# Side-chain changes in a nanobody against an Aha1-like protein

A site that mixes nonpolar and charged side chains poses a chemical problem: burying nonpolar surface is favorable, but taking water from a charge is costly unless a partner replaces it. Our target is the Activator of Hsp90 ATPase homolog 1-like protein from Bacteroidota, and our binder is a 125-residue nanobody.

Target sequence: MADIKKKVIVDTDSEKTFRVFLQDLGNWWPKAYTWSQDQLVALKVNPIVNGFFTEIGPYGFQSDWGRITKIDDNSITFYWQIGPSRAPEPNPERASEVEISFNNENGYTKILLEHRNFSKHGTEGDTYEEMMASSEGWDYILATFVEYLLTKAP

Starting nanobody: QVQLVESGGGLVQAGGSLRLACIASGRTFSDLNMAWFRQAPGKEREFVAAILASGGFTYYGESVKGRFTISRDNAKNTVYLQMNRLKPEDTAVYFCAASDIDDFSFSFRGRYKFWGQGTQVTVSS

Co-folded model of the target and the binder:
Amino acid sequence: MADIKKKVIVDTDSEKTFRVFLQDLGNWWPKAYTWSQDQLVALKVNPIVNGFFTEIGPYGFQSDWGRITKIDDNSITFYWQIGPSRAPEPNPERASEVEISFNNENGYTKILLEHRNFSKHGTEGDTYEEMMASSEGWDYILATFVEYLLTKAP
Amino acid sequence: QVQLVESGGGLVQAGGSLRLACIASGRTFSDLNMAWFRQAPGKEREFVAAILASGGFTYYGESVKGRFTISRDNAKNTVYLQMNRLKPEDTAVYFCAASDIDDFSFSFRGRYKFWGQGTQVTVSS
């Protein structure tokens, strides 16, 4: 059972980096990696335990990406409730888990991402993990965040 | 060990163009992530552009996006920075940098182990 582990280091301090990650989610997350795509209205995070990541799209569309299971001043853990077919997964027992931490390192931020428990998505879990681990998965998503962060003042 | 030598700097009028080159030696160039950074007087070294070893993906600092183009020629062990529509604010020493770590920390100057001596670019108004 393979877990995905990604590391990115940025010059921005950890409090700002984490804040931008969550508060600007709808500005930086790749629209092609959403159900709403070019018609995306918003991505919202309620940053508390049992809060949700929520996609808001056209014509009243709303769907949750997952429920937050842990959050503190430098990290967030949530269920990934999007199945291999890209359908919403309302049952958290069939969801994988993402943990992202923003660690201060001498004025820089080390972002650590771990995505685990892909077997809970069922028989397509290994293929799903391979796609998310690839250059088209979390690598691409994190690169768009780093690129977005360059638009913010130092 | 990698040695990087920049060239192509100089004085240019605002609105003009320059092409910087950086020749790498001492290691397989095709394995290296390459970047350009710049430093204006009294300021910290600033990310300009990067081109990754695998995939050829390119990334740009906000102030240069749409005006600068990074490219590489693996046969010549050279990375280029084409700088168009230059502004006085682009005046700086431009540094070539290389990393043998293939990740998405492309804007972090501490990721890059190998650095050139820099080439001065001066844009007059």

All structures and binding outcomes here are computational estimates, and none has been measured. Numbering is sequential along each chain, not by an antibody scheme. Each candidate makes changes to the reference, the best binder so far. The first reference is the starting nanobody, which has no reliably predicted placement on the target.

## Candidate 1: arginine in place of Phe104

When you put arginine in place of Phe104, in the binder's CDR3 loop, predicted affinity falls. An aromatic ring gives way to a flexible cation, but neither version docks convincingly, so contacts cannot explain the loss.

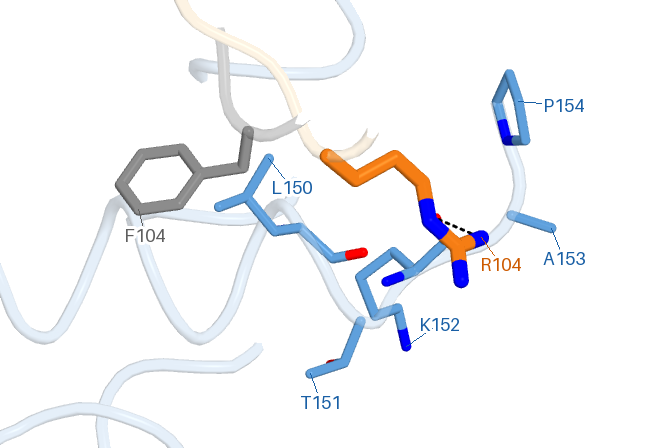
Arginine (orange) in place of Phe104 (gray), with target residues Leu150 to Pro154 (blue) and the old binder overlaid on the new pose. Here and below, any dashes link polar atoms that lie close in one sampled model; some don't hold up in repeat predictions, and the text doesn't count them.

## Candidate 2: glutamine in place of Asp103, tyrosine in place of Phe108

The binder with Gln103 and Tyr108 is a weaker predicted hit than the reference. CDR3 loses a negative charge and gains a ring hydroxyl, and its placement stays uncertain.

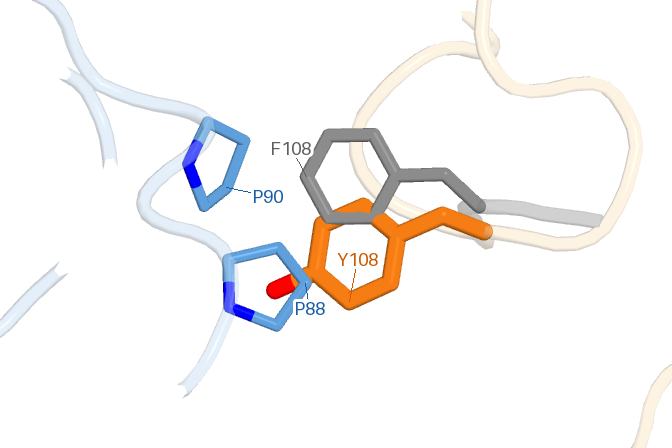
Tyrosine in place of Phe108, overlaid on the new pose, with target Pro88 and Pro90.

## Candidate 3: tyrosine in place of Phe106

Once tyrosine replaces Phe106, the binder is expected to bind more loosely. Only a hydroxyl is added to CDR3, but without a trustworthy pose we cannot say what it meets.

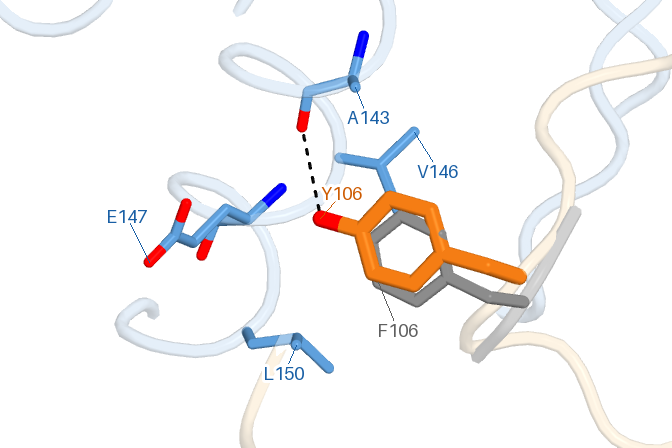
Tyrosine in place of Phe106, with target Ala143, Val146, Glu147 and Leu150.

## Candidate 4: asparagine in place of Arg109

Asparagine in place of Arg109 seems unfavorable to predicted binding. A short neutral amide replaces a long CDR3 cation, and neither has identifiable partners.

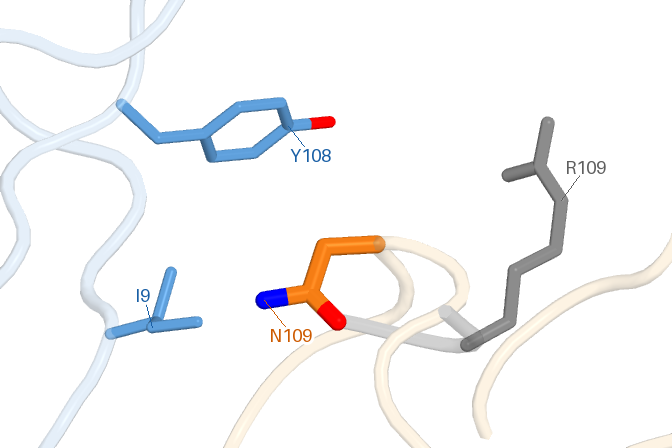
Asparagine in place of Arg109, overlaid on the new pose, with target Ile9 and Tyr108.

## Candidate 5: isoleucine in place of Phe104, arginine in place of Ser107

When you put Ile104 and Arg107 into CDR3, computed affinity drops. The loop loses a ring and gains a positive charge without settling on a site.

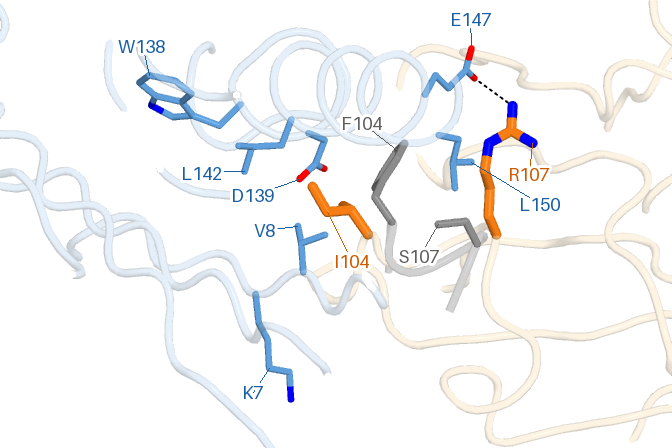
Isoleucine and arginine in place of Phe104 and Ser107, with target residues including Val8, Asp139, Leu142 and Glu147.

## Candidate 6: tryptophan in place of Asp103

With tryptophan in place of Asp103, the modelled hit is weaker than the reference. The indole offers CDR3 more surface to bury, yet no dependable interface emerges.

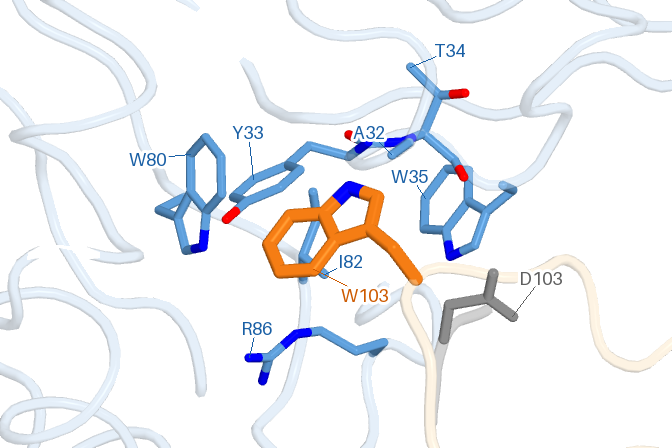
Tryptophan in place of Asp103, overlaid on the new pose, with target residues including Tyr33, Trp35 and Trp80.

## Candidate 7: isoleucine in place of Phe106, tyrosine in place of Arg109

Once it carries Ile106 and Tyr109, the binder is predicted to hold the target more loosely. CDR3 trades a ring for a branched chain and a cation for a phenol, with docking still unresolved.

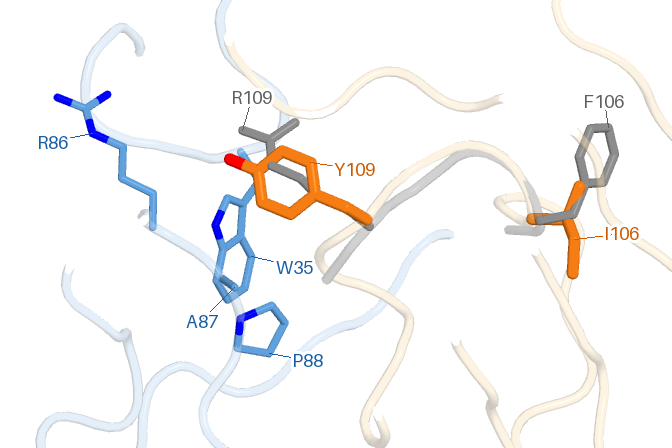
Isoleucine and tyrosine in place of Phe106 and Arg109, overlaid on the new pose, with target Trp35 and Arg86 to Pro88.

## Candidate 8: isoleucine in place of Ser107

Isoleucine in place of Ser107 appears to harm modelled binding. This small polar CDR3 position becomes bulkier and nonpolar, and the pose remains in doubt.

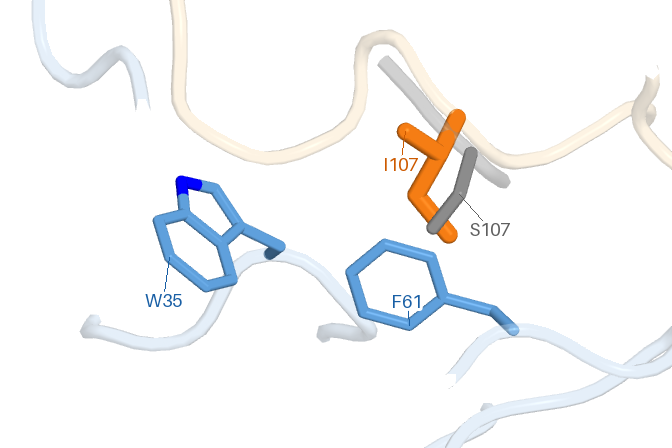
Isoleucine in place of Ser107, overlaid on the new pose, with target Trp35 and Phe61.

## Candidate 9: glutamate in place of Phe108, glycine in place of Arg111

When you introduce Glu108 and Gly111, predicted affinity declines. CDR3 becomes more acidic and probably more flexible, but there are no reliable contacts to interpret.

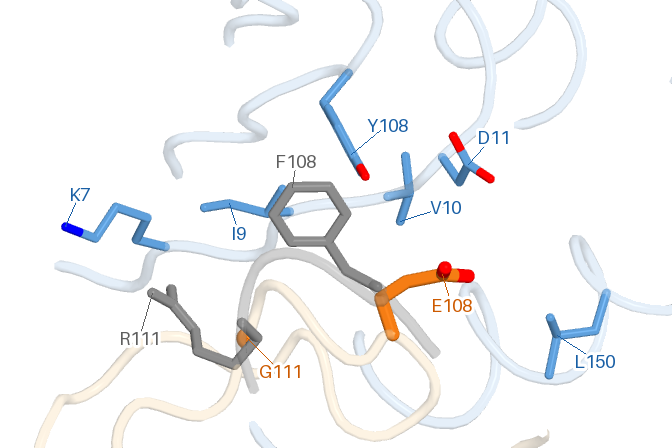
Glutamate and glycine in place of Phe108 and Arg111, with target residues including Lys7, Ile9, Asp11 and Tyr108.

## Candidate 10: serine in place of Asp103, histidine in place of Ser107

The binder with Ser103 and His107 is a weaker computed hit. Removing a carboxylate and adding an imidazole leaves CDR3 without a clear site. The starting nanobody is still the reference.

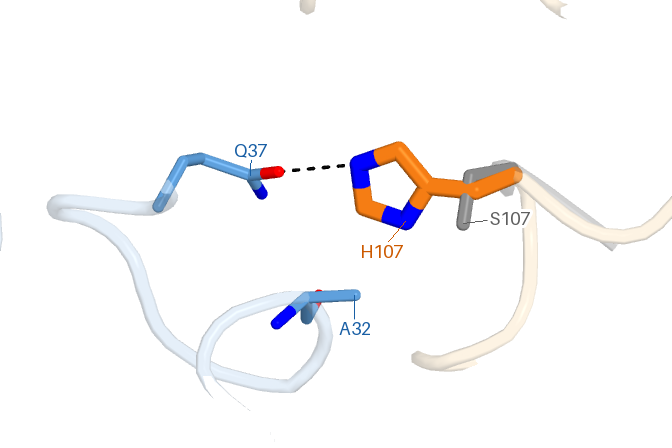
Histidine in place of Ser107, overlaid on the new pose, with target Ala32 and Gln37.

## Candidate 11: arginine in place of Phe57, aspartate in place of Ile101

Once it carries Arg57 and Asp101, the binder is predicted to bind far more tightly. A credible pose now appears. Arg57, in CDR2, forms a salt bridge with target Glu136, hydrogen-bonds to the backbone of Ser135 and lies against Tyr140. Asp101, in CDR3, makes no persistent target contact.

Arginine supplies a charge and hydrogen-bond donors that phenylalanine lacks, which plausibly suits this acidic patch. Asp101 may still matter by shaping its loop, so the credit belongs to the pair. This candidate becomes the reference.

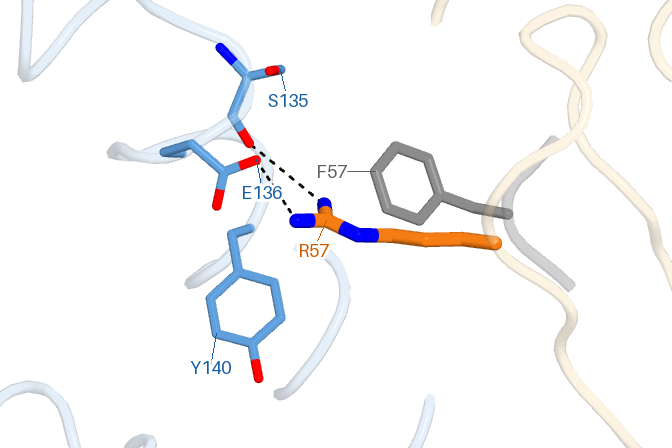
Arginine in place of Phe57, with target Ser135, Glu136 and Tyr140.

## Candidate 12: valine in place of Phe104

Valine in place of Phe104 seems strongly favorable to predicted binding. In CDR3, the phenylalanine rests against target Val8, Asp139 and Ala143, where a strand meets a helix. Valine keeps those neighbors and adds Leu142, while binder Asp103 gains packing and a salt bridge with target Lys7.

A smaller residue reaching more partners suggests that the loop seats more closely. The similar isoleucine appeared in a losing candidate, but alongside Arg107 and without an established pose. Val104 joins the reference.

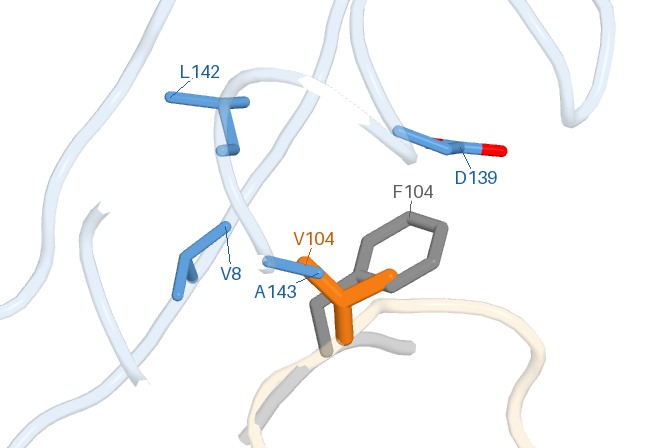
Valine in place of Phe104, with target Val8, Asp139, Leu142 and Ala143.

## Candidate 13: proline in place of Arg57, tryptophan in place of Phe106

When you put Pro57 and Trp106 into the binder, predicted affinity falls sharply, and the pose is no longer dependable. Proline cannot reproduce arginine's bonds to target Glu136 and Ser135. Tryptophan may be too large where Phe106 lies along target Ala143, Val146 and Glu147. Either change or both could be responsible, and neither is kept.

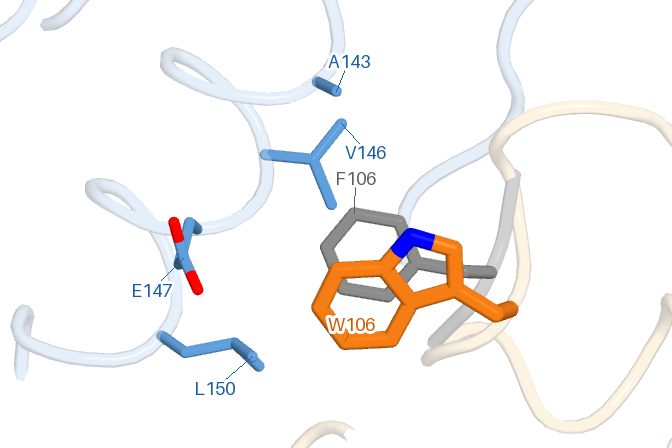
Tryptophan in place of Phe106, with target Ala143, Val146, Glu147 and Leu150.

## Candidate 14: methionine in place of Phe108

The binder with methionine in place of Phe108 is a weaker predicted hit than the reference. The CDR3 ring contacts Ile9 and Tyr108 of the target. Methionine keeps both and also reaches Val10 and Asp11, but binder Asp103 loses its packing and salt bridge with target Lys7. Perhaps the rigid ring positions the loop better: more neighbors at one position need not mean a better interface. Phe108 stays.

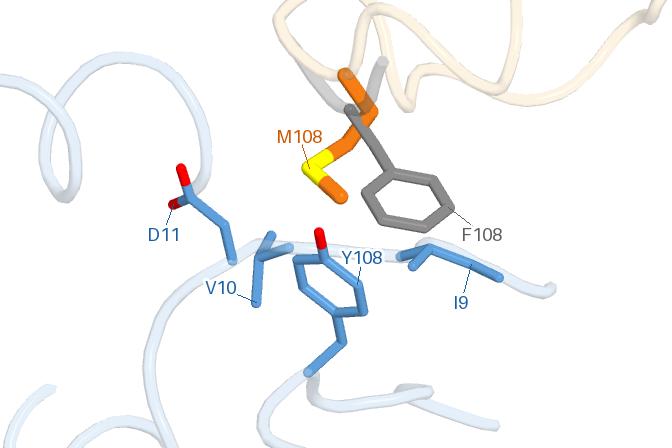
Methionine in place of Phe108, with target Ile9, Val10, Asp11 and Tyr108.

## Candidate 15: asparagine in place of Gly55 and of Asp102

Once it carries Asn55 and Asn102, the binder is expected to bind more tightly. Neither original residue touches the target consistently. Asn55, in CDR2, only grazes target Ser135 and Glu136, and Asn102, in CDR3, finds no lasting partner. Binder Arg57 even loses its hydrogen bond to Ser135.

The contacts do not explain the gain, although shedding a negative charge might help against an acidic target. Both changes are kept.

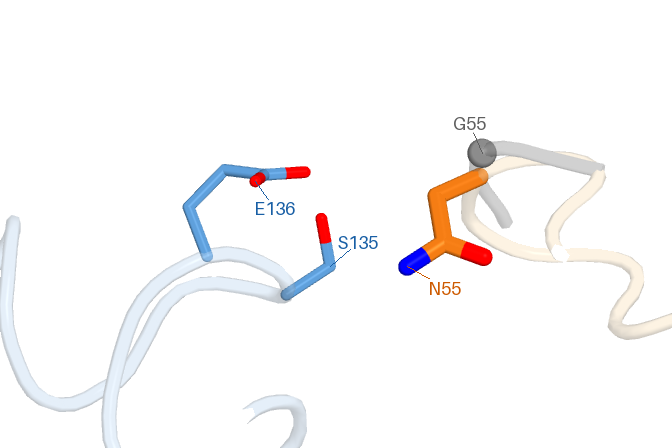
Asparagine in place of Gly55, with target Ser135 and Glu136.

## The resulting design

Candidate 15 is the best overall, carrying Asn55, Arg57, Asp101, Asn102 and Val104. It has a confidently modelled interface and is predicted to bind far better than the start.

Final sequence: QVQLVESGGGLVQAGGSLRLACIASGRTFSDLNMAWFRQAPGKEREFVAAILASNGRTYYGESVKGRFTISRDNAKNTVYLQMNRLKPEDTAVYFCAASDDNDVSFSFRGRYKFWGQGTQVTVSS

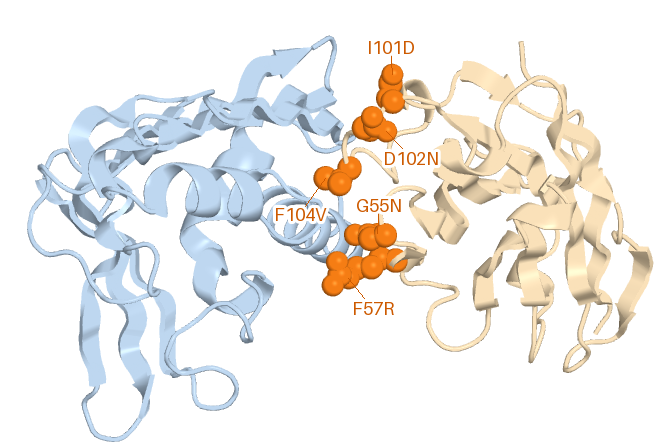
The final complex, with the target pale blue, the binder pale orange and side chains that differ from the start as orange spheres.

## What this target wants

Along the target's helical face, the predictions favor positive side chains opposite the acids: binder Arg57 with Glu136, and framework Lys65 with Glu147. Binder Tyr59 covers target Ala143 and Glu147, binder Phe47 and Ser107 meet Leu150, and binder Glu62 touches Thr151.

In CDR3, they favor a compact nonpolar Val104 between strand and helix, with phenylalanines at 106, against the helix, and 108, against target Ile9 and Tyr108. Binder Asp103 supplies an acid for target Lys7, and binder Ser105 hydrogen-bonds to the backbone of Ile9. Asn55, Asp101 and Asn102 belong to favorable pairs, but their individual roles are unknown.

The predictions disfavor a bulky ring at 104, methionine at 108, and proline at 57 combined with tryptophan at 106. None of the changes confined to CDR3 helps before a pose is established, so those losses say little about what the finished interface would tolerate.